The target is a phage protein. Its binding site is a largely helical surface of hydrophobic side chains, bordered by polar residues and loops.

Target sequence: MARLSDLVNVNINRDSITIQGTPIPVIFTFKSFPYIEEAYGKPYHVFENDINRMLVGKNVRLGKNEIRLMNALIYAMVRSGGTHCTLAEIEGAIPLSDLPGIFQTALNIFNNQNFQKSDMDKIKTEKKN

Starting binder, an 83-residue minibinder: DDDDDDDLKKLKRFKRFYIKITLFLLKFVLRLLGNKNFSKKEEKYYEDSLKNLKKAAKEAGELDDDYKEIIDDLYDKVKKKAK

The predicted pose of the binder on its target:
Amino acid sequence: MARLSDLVNVNINRDSITIQGTPIPVIFTFKSFPYIEEAYGKPYHVFENDINRMLVGKNVRLGKNEIRLMNALIYAMVRSGGTHCTLAEIEGAIPLSDLPGIFQTALNIFNNQNFQKSDMDKIKTEKKN
Amino acid sequence: DDDDDDDLKKLKRFKRFYIKITLFLLKFVLRLLGNKNFSKKEEKYYEDSLKNLKKAAKEAGELDDDYKEIIDDLYDKVKKKAK
């Protein structure tokens, strides 16, 4: 009986982040949104609207609101990856020096999602032509 | 069945959300890296990420003037870090 991993790449949604030198498995899928809601304490559409507000703002400071959004995302990735934790543990465990690497890994996961969206763009382009 | 139609709407909403999260992450990562000089590999990675995101946002109807400005500003930052 064929395994799914023999047929397709099963790792497009998963990676590993390093917290204090320890690799932690992370996943992000649409099934991760309940973890965002748990950490943020609000429905995902409020989280999404708050992200959009931060994007369009001219303030480039890393304020407490941006940190809260970031920690909710990290929490969701870590919990989805199978590691049990609380939001407070996420907030307390990550030194500032680890943040660039963690967010680069998150970006890699979301870029892999955008690669699949690029395949859909090929379909749209053919319809126009 | 209504559940199938609701799932399609959720998928479309989630794809728009992914675009927003990716742009947010790009903005934050480039901010966190500060004055770090980029290698050619790093420059290409971020330039390709921004290019693909802009294309995906345009095709999804999410590329308004604000998103264009943010993406262009980030592209300029990547170019400056590569020099």
């Amino acid at each position: 009986m064929a395994r799914l991993s023999d047929l397709v790449n099963v790792n497009i949604n998963r990676d590993s982040i390093t917290i204090q030198g320890t690799p932690i498995p992370v996943i992000f899928t649409f099934k991760s949104f309940p973890y965002i809601e748990e950490a943020y304490g609000k429905p995902y559409h409020v989280f999404e609207n708050d992200i959009n507000r931060m994007l369009v703002g001219k303030n480039v400071r890393l304020g407490k609101n941006e940190i809260r959004l970031m920690n909710a995302l990290i929490y969701a990735m870590v919990r989805s990856g199978g590691t049990h934790c609380t939001l407070a543990e996420i907030e307390g465990a990550i030194p500032l020096s680890d943040l660039p690497g963690i967010f680069q890994t998150a970006l890699n996961i979301f870029n892999n999602q955008n690669f699949q969206k690029s395949d859909m763009d090929k379909i749209k382009t053919e319809k126009k032509n | 069945d209504d559940d199938d139609d609701d799932d399609l709407k959720k998928l479309k909403r989630f794809k728009r959300f992914y675009i927003k999260i990716t742009l947010f992450l790009l903005k934050f990562v480039l901010r966190l890296l500060g004055n770090k000089n980029f290698s050619k590999k790093e420059e290409k990675y971020y330039e390709d990420s921004l290019k693909n995101l802009k294309k995906a946002a345009k095709e999804a109807g999410e590329l308004d003037d604000d998103y264009k400005e943010i993406i262009d500003d980030l592209y300029d930052k990547v170019k400056k870090k590569a020099k």

All structures and changes in binding here are computed predictions, not measurements.

The binder's first helix lies along target F33, I51, M70, F103 and F110. Its second helix meets target Q104, L107 and N111, and its third meets target N52, L55 and V56. Mutations always refer to the binder and lie in the first helix unless placed elsewhere. Each variant is built from and compared with the working design, the best so far.

## Variant 1

Problem: Might D4L, L25F and N52K make this a weaker binder?

Solution: Yes, it is predicted to be weaker, and the starting design stays. Binder L25 nestles among target L73, F103, A106, L107 and F110. Phenylalanine loses the last two and the pose shifts, suggesting that the ring is too bulky here. Position 4 stays off the interface, while the new lysine in the second helix only grazes target N111.

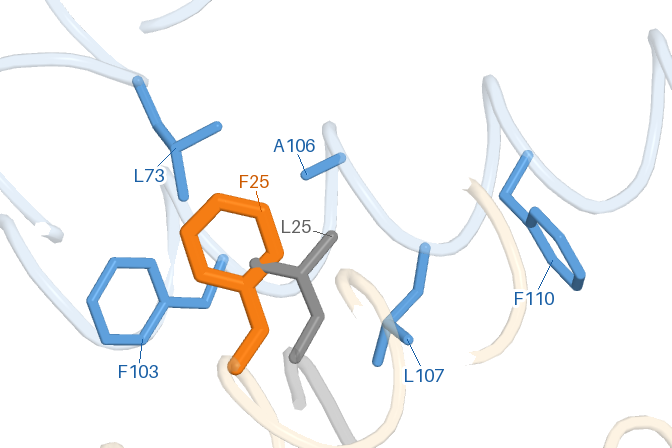
L25F, with the old side chain gray, the new one orange, and target L73, F103, A106, L107 and F110 blue. In every panel, a dashed line is a polar contact in that particular model; the description keeps to bonds found in a majority of the models.

## Variant 2

Problem: Do Y18R, K20Y, K27V and E59Y together gain affinity?

Solution: No, predicted affinity drops sharply. No reliable binding arrangement emerges, so only the old contacts offer clues. The mutations remove an aromatic ring from beside target F28 and F110, binder K20's salt bridge to target E48, and binder K27's hydrogen bonds to the backbone of target M54, L55 and G57. Removing a second-helix charge near target D121, potentially helpful, does not compensate.

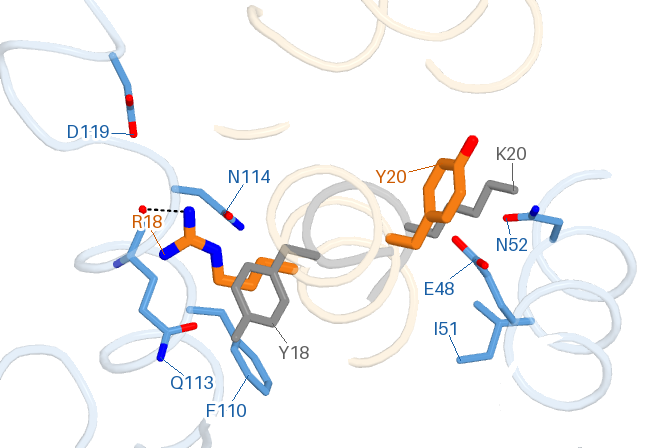
Y18R and K20Y with target E48, I51, N52, F110 and Q113.

## Variant 3

Problem: Identify the impact of L25V, F28R, L32S and Y67N on binding strength.

Solution: Predicted strength falls greatly, and the binder cannot be placed with confidence. Binder L25 and L32 both meet target F103, F28 covers target L62 and M70, and third-helix Y67 touches target L55. Making these side chains smaller or more polar probably strips away too much hydrophobic contact.

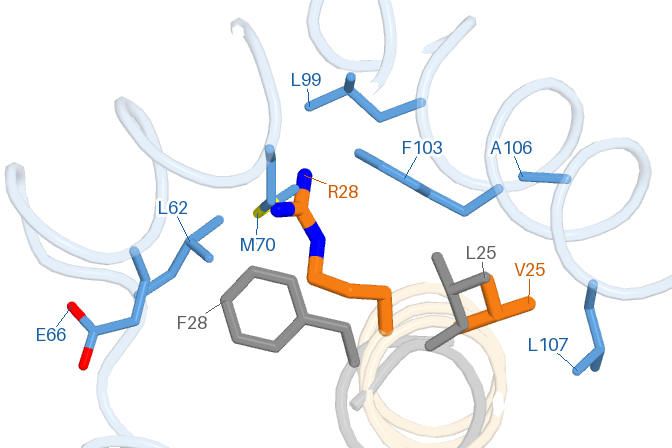
L25V and F28R, overlaid on the working design's pose, with target L62, E66, M70 and F103.

## Variant 4

Problem: How should the K20F, K27L, L33F variant rank against the working design?

Solution: Below it, by prediction. Phenylalanine 20 touches target E48 but cannot form a salt bridge. Leucine 27 reaches target V60 but lacks lysine's amino group for bonding to the target backbone. These losses seem to outweigh phenylalanine 33's closer contact with target P100.

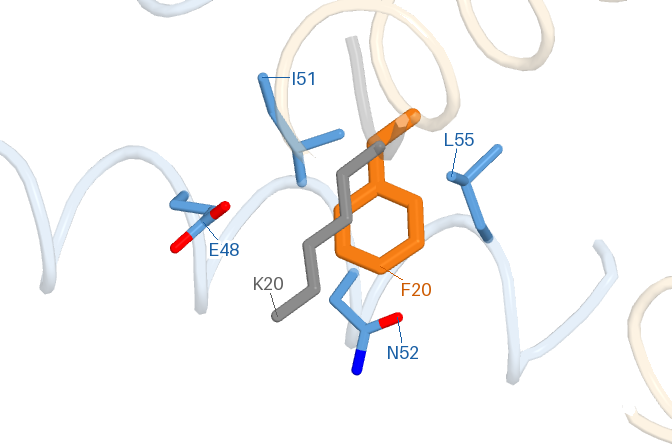
K20F with target E48, I51, N52 and L55.

## Variant 5

Problem: Would F14M, K20V and Y67R weaken binding?

Solution: No, predicted binding is stronger, and this becomes the working design. Methionine 14 retains contact with target F30 and F33. Valine 20 gives up the salt bridge but adds hydrophobic contact with target I51, while binder R16 now meets target E48. Arginine 67 leaves target L55 yet preserves the hydrogen bond to target N52. The salt bridge from position 20 thus looks dispensable, though no mutation can be credited alone.

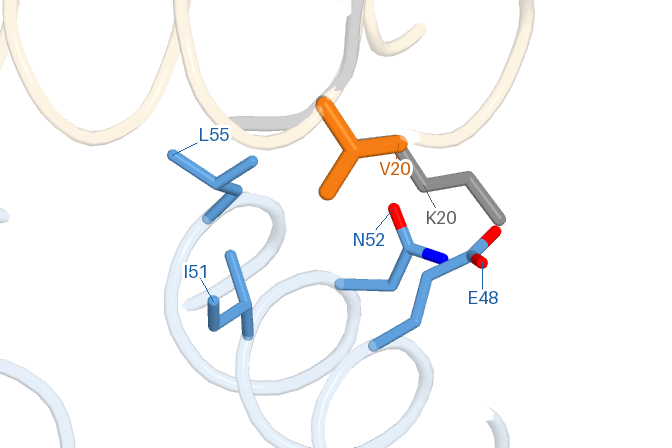
K20V with target E48, I51, N52 and L55.

## Variant 6

Problem: Is L11I, F28N, V29L, R31Y a gain-of-affinity combination?

Solution: Yes, modelled affinity improves, and all four are carried forward. The longer leucine 29 adds target P100 to F103 and Q104. Tyrosine 31 trades a backbone hydrogen bond to target V60 for contact with both V60 and R61. Isoleucine 11 has no lasting contact. Asparagine 28 keeps only target F103 from the phenylalanine's broad patch, so contacts explain the gain only partly.

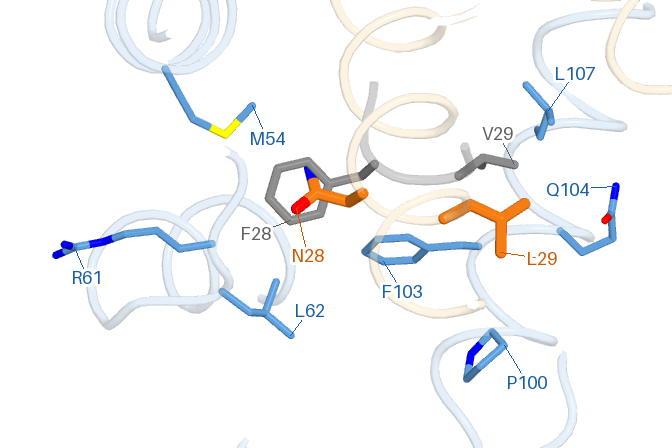
F28N and V29L with target M54, L62, P100, F103 and Q104.

## Variant 7

Problem: What do F24E, N28R and E59L do to binding strength?

Solution: They greatly reduce it in the prediction, leaving no dependable complex. Binder F24 sits against target I51, L69 and M70, where burying glutamate's charge would be costly. Arginine 28 may likewise suit its neighbour, target F103, poorly. Position 59, in the second helix, has no consistent contact to lose.

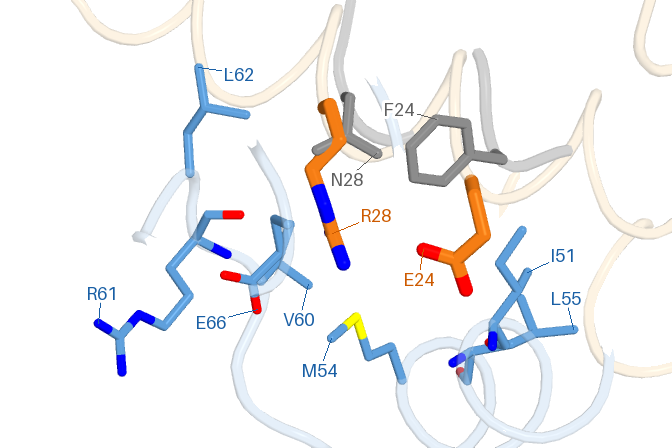
F24E and N28R with target I51, M54, L55, L62 and E66.

## Variant 8

Problem: Where does the V20N, N28Y, Y31F variant rank against the working design?

Solution: About level in predicted binding, so it is not adopted. Tyrosine 28 regains target V60, E66 and M70. However, asparagine 20 exchanges target E48, I51 and N52 for L55, and phenylalanine 31 loses target R61. Gains and losses may cancel, or these positions may simply be tolerant.

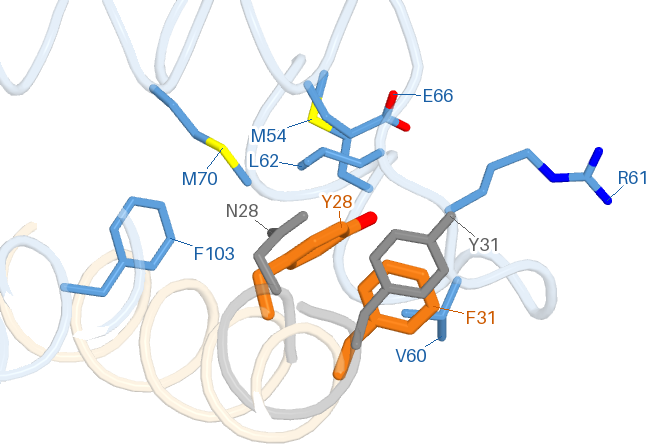
N28Y and Y31F with target V60, R61, E66, M70 and F103.

## Variant 9

Problem: Is binding any weaker with L26M, A60M and I70F?

Solution: No, it is predicted to be roughly equivalent, and the working design stands. Methionine 26 keeps target L107, methionine 60 in the second helix reaches target I123, and phenylalanine 70 in the third adds target V56 to L55. Meanwhile, binder K27 swaps some backbone hydrogen bonds for a salt bridge to target E66. The extra hydrophobic contact brings no clear net benefit.

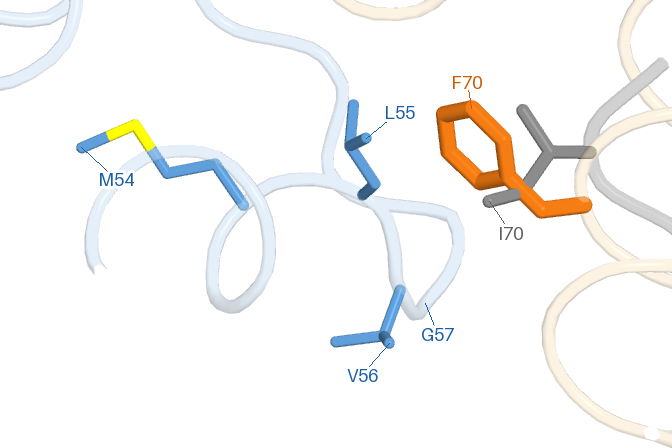
I70F with target M54, L55, V56 and G57.

## Variant 10

Problem: Do Y18R, A56D and E69K raise affinity?

Solution: Yes, computed affinity rises, making this the working design. The mutated positions do not explain why. Arginine 18 keeps target Q113 but loses F28 and F110, second-helix aspartate 56 only brushes target F115, and third-helix lysine 69 loses the salt bridge to target K58. The benefit may lie elsewhere, as binder K10, R13 and M14 gain target F30, F33 and T29, respectively.

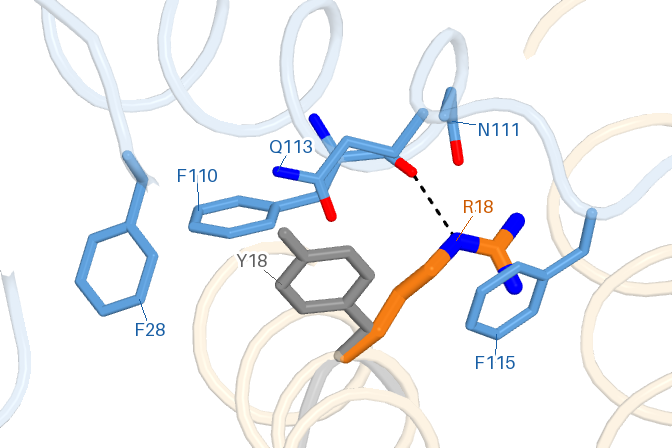
Y18R with target F28, F110, Q113 and F115.

## Variant 11

Problem: Identify how K10F, K15S, R16K and R67N affect binding strength.

Solution: Predicted strength decreases markedly. Phenylalanine 10 still meets target F30, and serine 15 trades target M120 for F115. Lysine 16 loses the salt bridge to target E48, and asparagine 67 loses the hydrogen bond to target N52. Arginine's long reach may matter at both positions. Binder R13 and M14 also shed contacts.

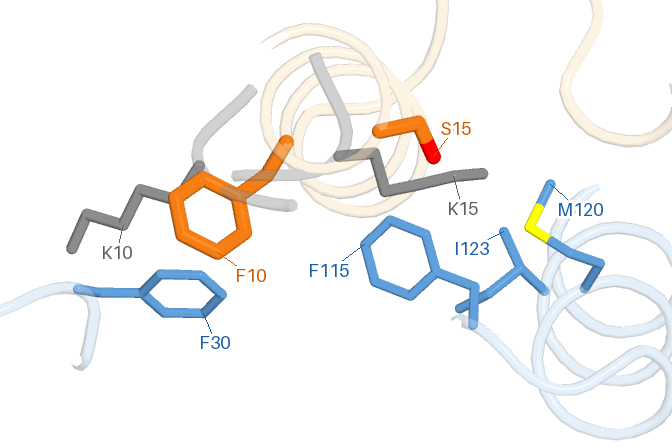
K10F and K15S with target F30, F115, M120 and I123.

## Variant 12

Problem: How should the R16Y, R18W, K27I, Y31L variant be ranked?

Solution: Far below the working design in predicted binding, with no trustworthy placement. Tyrosine 16 cannot form the salt bridge to target E48, nor isoleucine 27 the hydrogen bonds to target backbone. Either loss could matter, as could added bulk beside target Q113 or removal of the ring against target V60, R61 and L62.

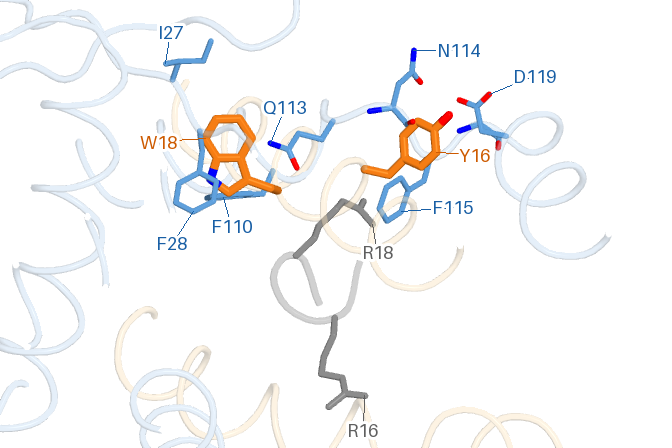
R18W and R16Y, overlaid on the working design's pose, with target F28, F110, Q113 and N114.

## Variant 13

Problem: Might K15H, L29P and Y45F make a weaker binder?

Solution: Yes, a much weaker one is predicted. Proline 29 loses target P100, F103 and Q104, and probably disturbs the first helix because it lacks a backbone NH. In the second helix, phenylalanine 45 keeps target L107 but has no hydroxyl to bond with target N108 and N111. Histidine 15 adds target I123 to M120, apparently too little compensation.

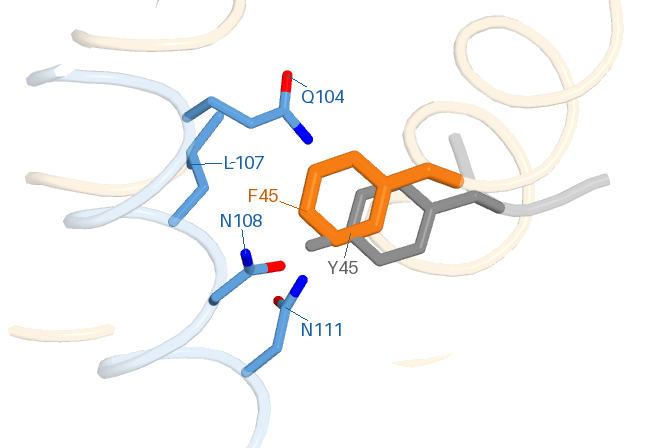
Y45F with target Q104, L107, N108 and N111.

## Variant 14

Problem: Is F17W, R18I, I21V, K27Y a gain-of-affinity set?

Solution: No, it lowers predicted affinity, and the binder sits differently. Position 17 moves from around target F28, F33 and Y44 toward I51 and M70. Isoleucine 18 leaves target Q113 for the F103 patch, and valine 21 leaves target L73 and F110 for M54, M70 and F103. Tyrosine 27 retains target V60 without the backbone hydrogen bonds. The new hydrophobic contacts apparently do not replace the original fit.

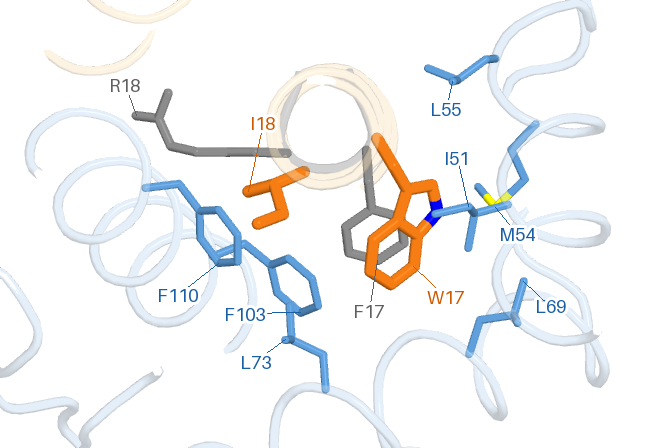
F17W and R18I, with the old binder overlaid on the new pose, near target I51, L73, F103 and F110.

## Variant 15

Problem: What is the impact of R18N, V20I and A60P on binding strength?

Solution: A large predicted decrease. Asparagine 18 loses target Q113 and only skims F110 and K117, while isoleucine 20 keeps target E48 and I51. Position 60 remains out of contact, but proline could distort the second helix. That might explain why binder R13, M14 and I21 also lose contacts.

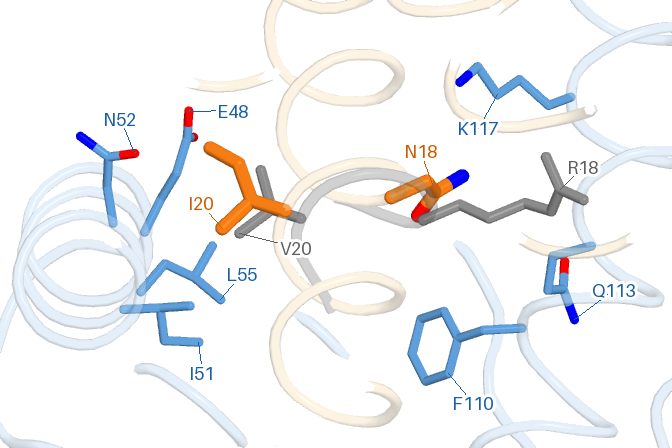
V20I and R18N with target E48, I51, F110, Q113 and K117.

## Variant 16

Problem: How does the F17L, L32W, S49G variant rank against the working design?

Solution: Lower in predicted binding. Binder F17 spans target F28, F33, I36, Y44 and F110, whereas the smaller leucine reaches only F33. Glycine 49, in the second helix, loses serine's hydrogen bond to target N111. Tryptophan 32 keeps leucine's partners and adds target L96, seemingly not enough to make up the difference.

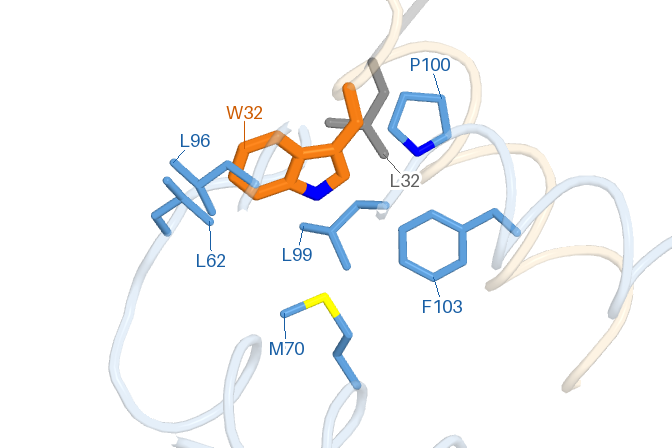
L32W with target L62, L96, L99, P100 and F103.

## Variant 17

Problem: Would R18Y, L25S and R67E weaken binding?

Solution: Yes, severely according to the prediction, which finds no convincing bound arrangement. Tyrosine 18 served in earlier working designs, so the other mutations are likelier causes. Serine 25 is small and polar for the patch formed by target F103, A106 and F110. Glutamate 67 cannot donate a hydrogen bond to target N52 as arginine can.

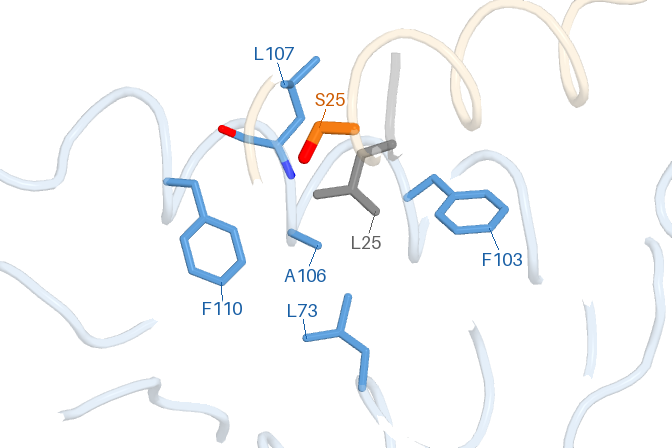
L25S, overlaid on the working design's pose, with target L73, F103, A106, L107 and F110.

## What the target wants

The best design is variant 10, which also carries the mutations of variants 5 and 6. It is predicted to bind far better than the start, with a confidently modelled interface.

Final sequence: DDDDDDDLKKIKRMKRFRIVITLFLLKNLLYLLGNKNFSKKEEKYYEDSLKNLKKDAKEAGELDDDRKKIIDDLYDKVKKKAK

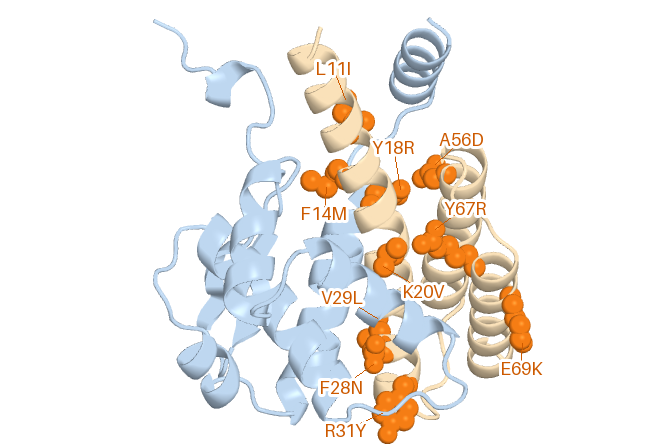
The final complex, with the target pale blue, the binder pale orange, and side chains that differ from the start as orange spheres.

Because mutations come in groups, preferences at single positions are inferences. The predictions favor a hydrophobic face on the binder's first helix: F17 in the aromatic cluster around target F33, I21 against target L73 and F110, F24 against target I51 and M70, and leucines 25, 29 and 32 around target F103. Compact V20 and aromatic Y31 suit the margins.

They also favor hydrogen-bond donors around that face: binder R16 for target E48, K27 for the backbone around target L55, Y45 and S49 for target N111, and R67 for target N52. Position 18 accommodates arginine or tyrosine, and position 28 accommodates asparagine or an aromatic ring.

The predictions disfavor prolines within helices, charges at positions 24 and 28, a larger or smaller residue at 25, and loss of the lysine at 27. Extra bulk or extra contacts alone do not reliably improve predicted binding.